Q: What surface of the target does this minibinder cover? The target is a YdeI/OmpD-associated family protein from Saccharibacillus.

Target sequence: MTQHPSNPKVDAFMERSEQWKAEFVKLRSLALASGAVEDLKWGQPCYTIDGSNVFLIHGFKEYCAILFMKGALMQDDEGLLVQQTQKVQAARQLRFTSADEIEAKSEQIAAYLSDAIEVEKAGLKVEMKPVEQYAAPQELEERFESDPILKEAFEALTPGRQRAYLMHFTEPKQSKTREARIDKHAPRILEGKGLTDK

Starting binder: MDFEQAKNTIQMALDEVDEMSLYEAEQVGAMLIVLLETLAEYGDPTQEEIDELYAILDEYAQKVGYKDIDDMLEAIEQ

Computed backbone of the complex, before any changes:
Amino acid sequence: MTQHPSNPKVDAFMERSEQWKAEFVKLRSLALASGAVEDLKWGQPCYTIDGSNVFLIHGFKEYCAILFMKGALMQDDEGLLVQQTQKVQAARQLRFTSADEIEAKSEQIAAYLSDAIEVEKAGLKVEMKPVEQYAAPQELEERFESDPILKEAFEALTPGRQRAYLMHFTEPKQSKTREARIDKHAPRILEGKGLTDK
Amino acid sequence: MDFEQAKNTIQMALDEVDEMSLYEAEQVGAMLIVLLETLAEYGDPTQEEIDELYAILDEYAQKVGYKDIDDMLEAIEQ
């Protein structure tokens, strides 16, 4: 089991923590033993494999937690992972309310951390709707046939920007309105901008 | 994490989003919603505080290429 060196930024985070300090220290010990690389991201301890975010340590008023970025892919036969919201399919939390609880569950926690790392090393991704699954409306397809420069600019946008435009162009029920939206936004697409960029 | 810490976390992600890959930006955005909704359930924020955090998250999603954060989450839901 390879243990990576501690990160001074996370040392500082632990020193300034108050409510969950003891809990964070115990969770950090397990995280450092897991083989993940320690960083501080967005002000929070973050643990990575090959530069990819795997899990984070967070504290809230009623509990502290480990948040697993790909929690939906993990083994959870005991049902300990919490899905905070149905809006988010992948991320899950393990939750704790005391340092004694963390200590008592240390072998379970280590098993969850190991599983999260194995999920990441295997290259597993949470399934996402790719941009190519969104049907372009006929009006956009016809416009791309007549304006290949616009097509090239659209295909150069990030998948999320492409998806936002496709949804926006598909929303109107009438063909004339869809054409008008495409005409309105063509200059922005040519500039490489998303639907709501300035 | 209280309101100010959540705001700082979300703002730091917004400041970095242009340097993220699309996959990372979508993954991080989902994580930020988990943090916000955890705060909303357990942190006793005011409605004004919740609205402020959503406004920053909507800006984050807009920089990724979505209408707002709900649009982004729906698009990456499986």

A: It covers several strands and their adjoining loops. The binder's second helix lies across target H58, F60, L67, M69 and V88, and its first two helices gather around target W42. Every structure and outcome here is computed, with nothing measured in a lab. Each design is compared with the parent sequence, meaning the best so far, and replaces it only if predicted to bind better.

Q: Binder E24 in helix 2 grazes target K41 and N53, and binder K63 in helix 3 grazes target D197. How does E24L with K63M stack up against the parent sequence?

A: Far behind it in predicted binding. No reliable placement on the target emerges. Replacing two charged side chains with greasy ones may upset electrostatics or folding, but such faint contacts explain little.

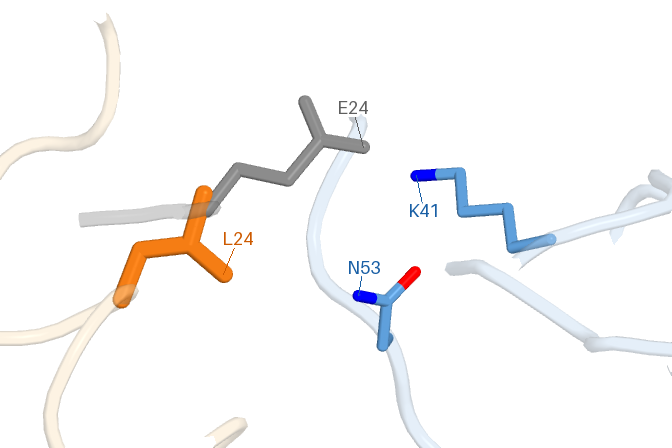
E24L beside target K41 and N53, with the old side chain gray, the new one orange and target residues blue. In every panel, a dashed line is a polar contact in that particular model; only those that persist from model to model count as bonds in the text.

Q: Binder V34 in helix 2 nestles among target L67, Q84, V88 and Q93, while binder G65, in a loop, has no lasting contact. What is the expected outcome of V34T with G65D?

A: Probably much weaker binding, and the complex becomes uncertain. Threonine may put a hydroxyl in a partly nonpolar pocket, or the loop may need glycine's flexibility.

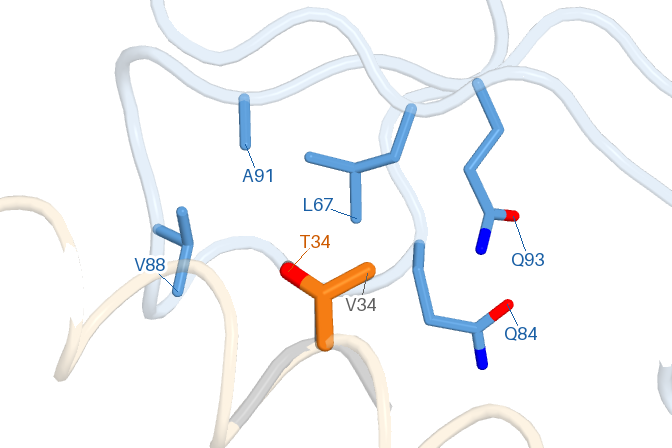
V34T overlaid on the parent pose, among target L67, Q84, V88, A91 and Q93.

Q: Binder A75 in helix 4 makes no consistent contact. If I only want mutations that improve binding, does A75G qualify?

A: It doesn't; predicted binding goes down. Glycine makes no consistent contact either, and binder E77 leaves target Q89. Glycine tends to destabilize helices, so this end of the binder may loosen.

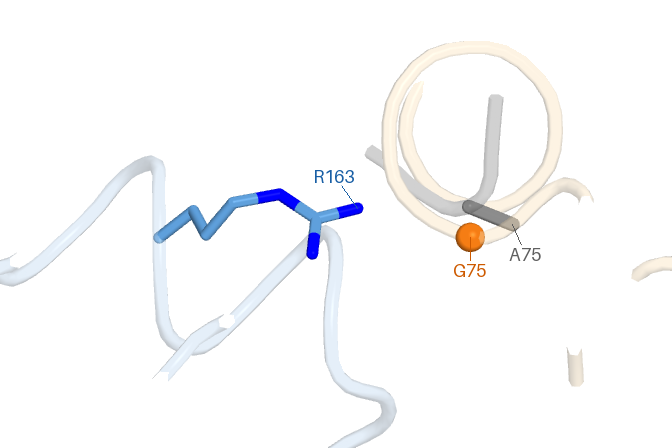
A75G in the new pose, with target R163.

Q: Binder Y42 in helix 2 rests against target E62 and Y63 and hydrogen-bonds to target R95. Does Y42E disrupt association?

A: No, association is predicted to improve, and Y42E joins the parent sequence. The glutamate lies against target F60, K61 and E62, hydrogen-bonding to the backbone of the latter two. A carboxylate suits backbone NH groups, which may outweigh losing target Y63 and R95, along with binder M1's contact with target F60.

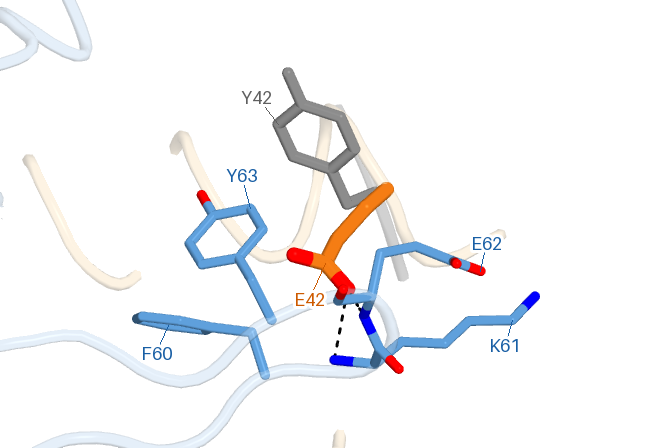
Y42E in the new pose, with target F60, K61, E62 and Y63.

Q: Binder T9 in helix 1 touches target W42 and hydrogen-bonds to its backbone. Binder L35 in helix 2 sits against target H58 and F60. Would T9Y with L35Y be worth keeping?

A: No, modelled binding declines sharply. Binder Y9 meets target Q44 instead of W42, binder Y35 keeps the leucine's partners, and the binder shifts. Either ring may be too bulky, and the lost hydrogen bond could also matter.

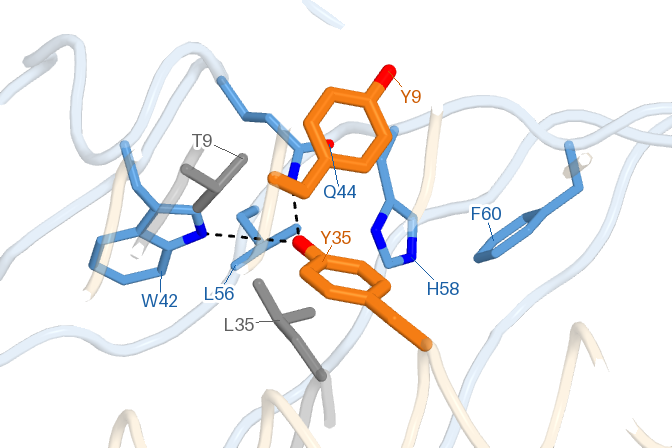
L35Y and T9Y, with target W42, Q44, L56, H58 and F60.

Q: Binder Y54 in helix 3 hydrogen-bonds to target K87. With Y54E, does the binder hold on any differently?

A: Yes, its predicted hold weakens. Despite its opposite charge, the glutamate forms no stable pair with that lysine. The binder moves, losing hydrogen bonds from its Y23 to target K70 and its E37 to target Q84. Tyrosine's reach and bulk may help maintain the arrangement.

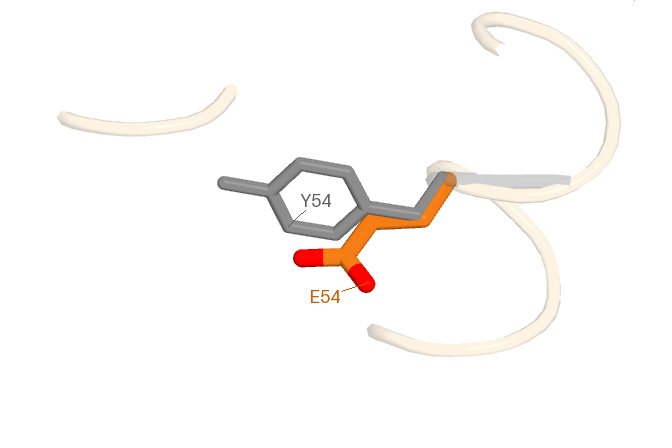
Y54E in the new pose, with no target residue near enough to draw.

Q: Binder M1 touches target Q44 and shares a backbone hydrogen bond with target G59. Binder D71 in helix 4 has no regular partner on the target. How does M1D with D71N compare with the parent sequence?

A: It is predicted to fall far behind. Neither new residue engages the target, and in the shifted complex binder M20 leaves target W42, while binder M31 trades target H58 and L67 for L56. Losing the N-terminal anchor is a plausible cause, though D71N may contribute.

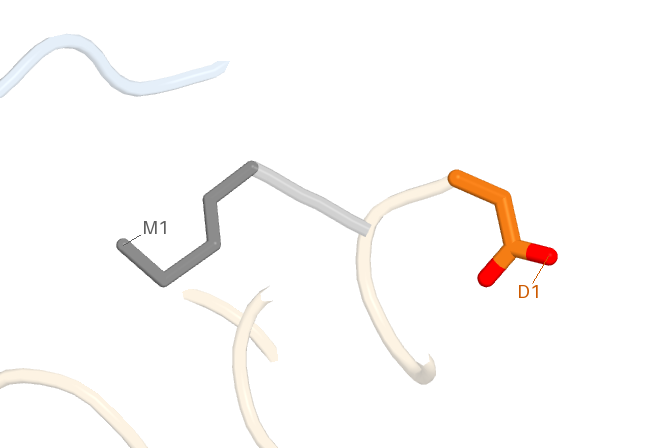
M1D in the new pose, with no target residue near enough to draw.

Q: Returning to binder L35, against target H58 and F60, what should I expect from L35D?

A: Probably greatly diminished binding, with no dependable bound arrangement. Burying a charge against these rings is likely costly, because aspartate must shed water and offers less nonpolar surface than leucine.

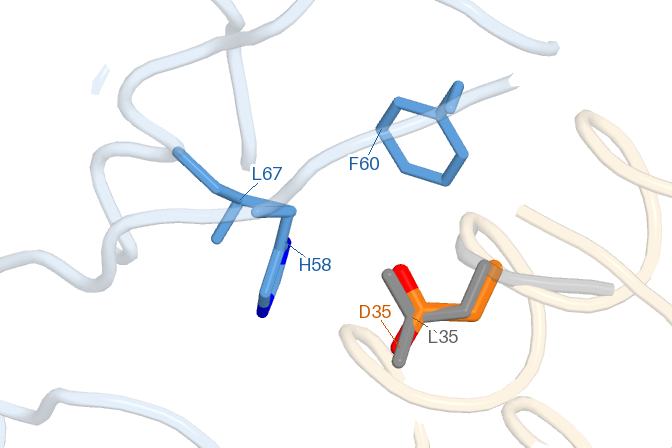
L35D overlaid on the parent pose, with target H58, F60 and L67.

Q: Binder E74 in helix 4 hydrogen-bonds to target T158, touches G160, and meets R161 through a salt bridge and a bond to its backbone. The binder's terminal Q78 pairs backbones with target M128. Does E74K with Q78L qualify as an improvement?

A: It doesn't; computed binding is about flat, so the parent sequence stays. Both positions lose their contacts, suggesting that these peripheral interactions add little, however convincing they look.

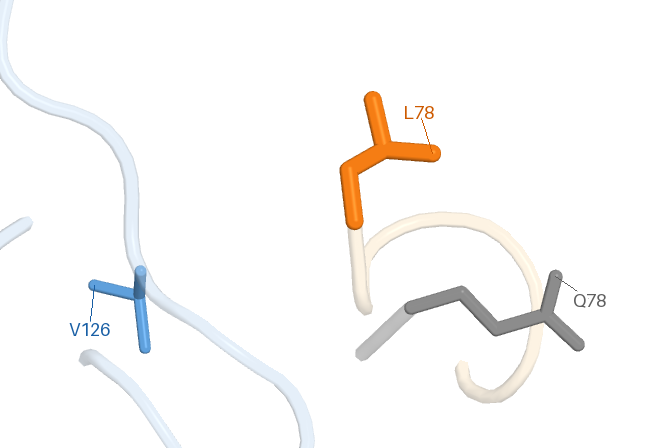
Q78L in the new pose, with target V126.

Q: Binder E37 in helix 2 has a backbone hydrogen bond to target Q84, touches T85 and forms a salt bridge with K87. Does E37A disrupt association?

A: Yes, predicted association weakens. Alanine keeps the backbone bond and touches target Q84 and T85, but the binder shifts. Target K87 now pairs with binder D70 and loses binder Y54, while binder A13 leaves target W42. This wider rearrangement may matter as much as the missing charge.

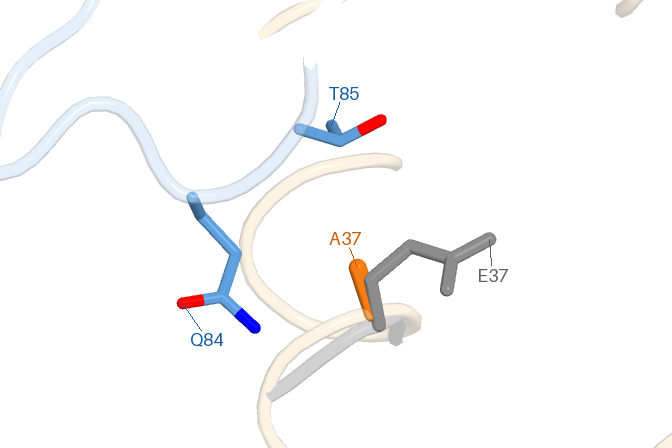
E37A in the new pose, with target Q84 and T85.

Q: Binder M20, in a loop, leans on target W42, and binder V34 sits among target L67, Q84 and V88. Is M20F with V34E worth adopting?

A: No, expected binding drops steeply, and the binder has no clear placement. Glutamate probably suits the valine's pocket poorly, though phenylalanine could also crowd the tryptophan.

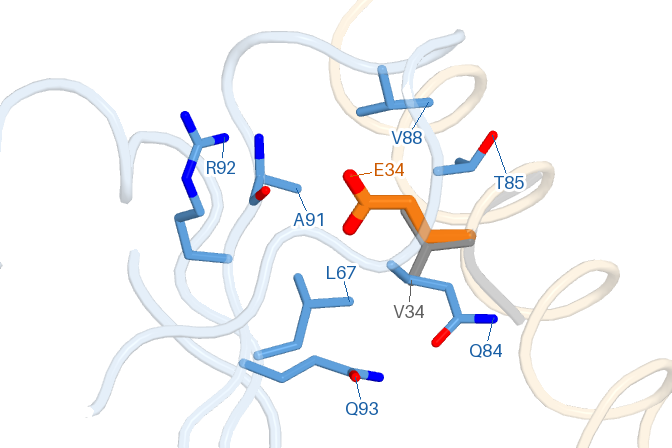
V34E overlaid on the parent pose, with target residues including L67, Q84, V88 and Q93.

Q: Binder E24 only brushes target K41 and N53, and binder D70 in helix 4 touches target T196. Does E24N with D70S change the binder's hold?

A: Yes, it is predicted to lose hold badly, with no trustworthy pose. Both designs altering binder E24 suffer, hinting that its charge matters near target K41, but each carries a second mutation.

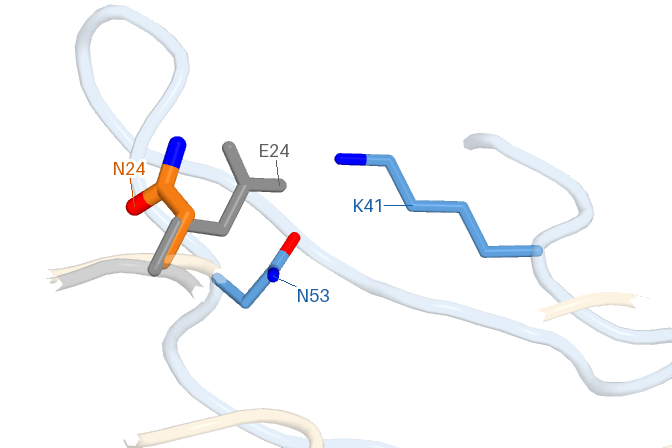
E24N overlaid on the parent pose, with target K41 and N53.

Q: In helix 2, binder A30 lies against target V88, and binder E41 hydrogen-bonds to target Q84. Where does A30K with E41D stand against the parent sequence?

A: Far behind in the prediction, which leaves the complex unresolved. Lysine may not fit where alanine meets valine, and aspartate may be too short to preserve the hydrogen bond.

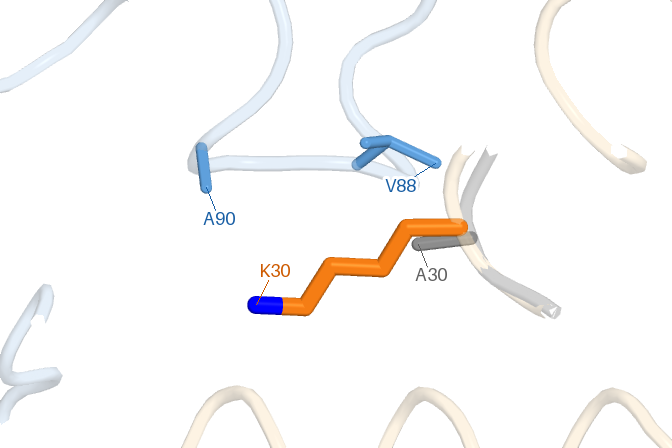
A30K overlaid on the parent pose, with target V88 and A90.

Q: Binder E37 meets target Q84, T85 and K87, while binder K67, in a loop, has no persistent contact. What is the likely outcome of E37N with K67E?

A: Probably much poorer binding, without a convincing docked position. Like alanine, asparagine cannot form the salt bridge, but its effect cannot be separated from the loop's charge reversal.

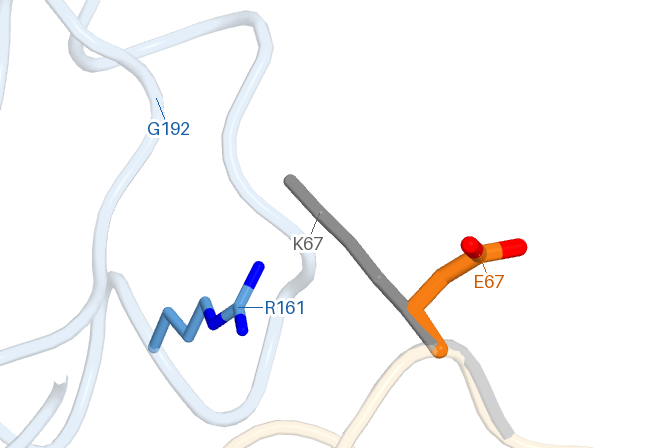
K67E overlaid on the parent pose, with target R161 and G192.

Q: Binder A13 in helix 1 sits against target W42, and binder Y54 bonds to target K87. Does A13I with Y54R earn a place on a tight budget?

A: It doesn't; predicted binding falls heavily, and no reliable complex appears. Isoleucine may crowd the tryptophan, while arginine may repel the lysine.

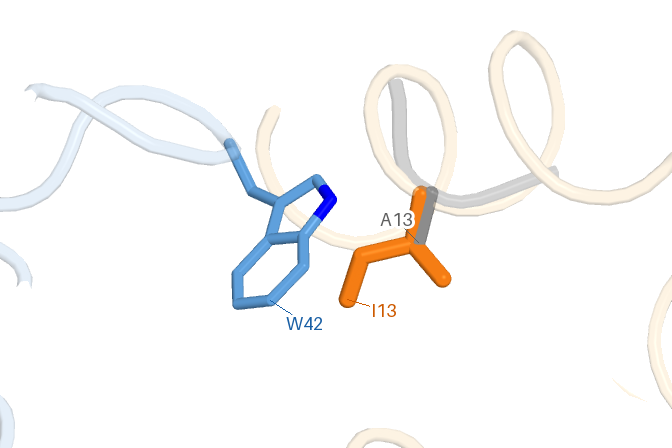
A13I overlaid on the parent pose, with target W42.

Q: With binder A13 against target W42, and binder E77 in the tail touching target Q89 and M128, does A13V with E77Q disrupt association?

A: Yes, severely, according to the prediction. Yet valine still touches target W42, and glutamine keeps target Q89 while bonding to the backbone of K87. The contacts don't explain the drop. A need for a small residue at binder position 13 would fit both valine and isoleucine, though neither is tested alone.

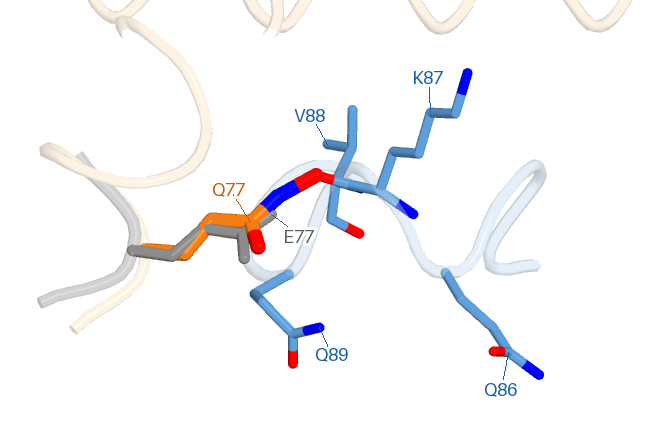
E77Q in the new pose, with target Q86, K87, V88 and Q89.

Q: In helix 2, binder Y23 hydrogen-bonds to target K70, and binder I33 touches target V88. Would Y23E with I33F be worth keeping?

A: Yes, modelled binding improves, and both enter the parent sequence. The glutamate forms a salt bridge with target K125, and the phenylalanine lies on target T85 and K87. As the binder shifts, target K87 switches its salt bridge from binder E37 to D70. The new charge pairs, the ring against lysine's hydrocarbon stem, or both could explain the gain.

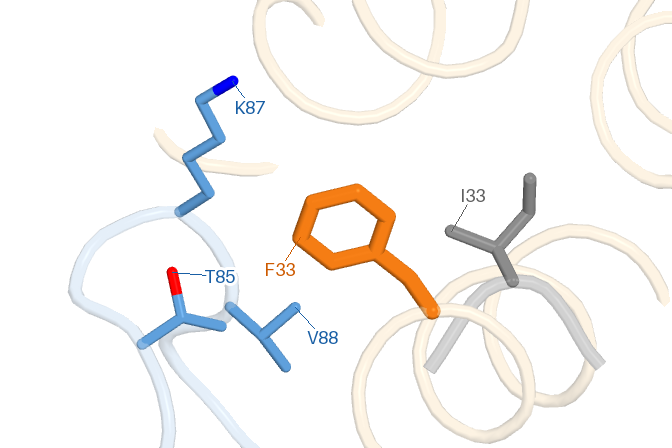
I33F, with target T85, K87 and V88.

Q: Binder V34 still sits among target L67, Q84 and V88, while binder E74 now has no stable contact. With V34R and E74L, does the binder hold on differently?

A: Yes, its predicted hold is far weaker. It adopts a different pose, with arginine merely skimming target Q19 and H58 through K61, and leucine unengaged. The long, charged arginine probably cannot occupy the valine's pocket.

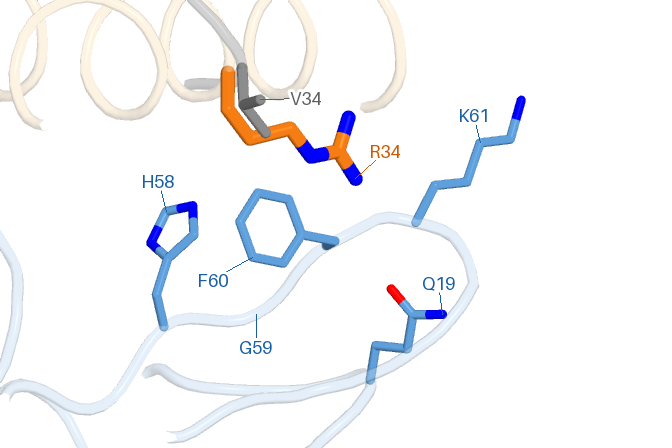
V34R in the new pose, with target Q19, H58, G59, F60 and K61.

Q: Which design comes out best overall?

A: The one carrying Y23E, I33F and Y42E. It is predicted to bind far better than the start, with a confidently modelled interface.

Final binder: MDFEQAKNTIQMALDEVDEMSLEEAEQVGAMLFVLLETLAEEGDPTQEEIDELYAILDEYAQKVGYKDIDDMLEAIEQ

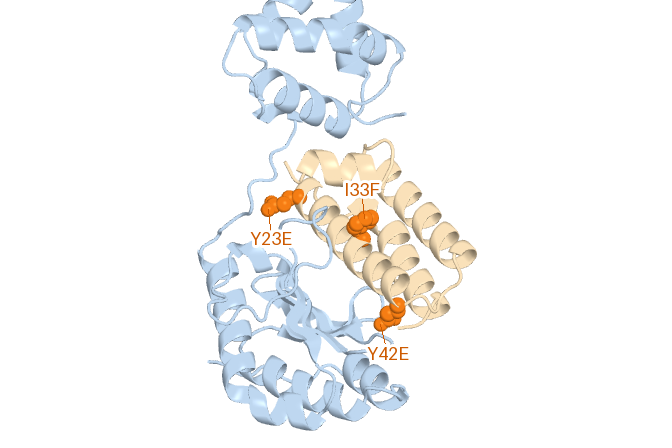
The whole final complex, with the target pale blue, the binder pale orange and side chains that differ from the start as orange spheres.

Q: What does this target want from a binder?

A: The predictions favor a snug, nonpolar core on helix 2, with binder A30, M31, V34 and L35 covering target H58, F60, L67, M69 and V88. Binder T9, M12, A13, E16, M20, V28 and M31 surround target W42, and binder M1 anchors beside target Q44 and G59.

Around that core, they favor glutamate at binder position 42 to meet the backbone of target K61 and E62. They also favor, as a pair, glutamate at binder position 23 facing target K125 and phenylalanine at 33 against target T85 and K87. Binder E37 and Y54 are best retained, whereas E74 and Q78 appear tolerant.

The predictions argue against aspartate at binder position 35 and glycine at 75. Less certainly, because the evidence comes from paired mutations, they discourage polar or charged residues at binder position 34, extra bulk at 9, 13, 30 and 35, and giving up M1 or E24.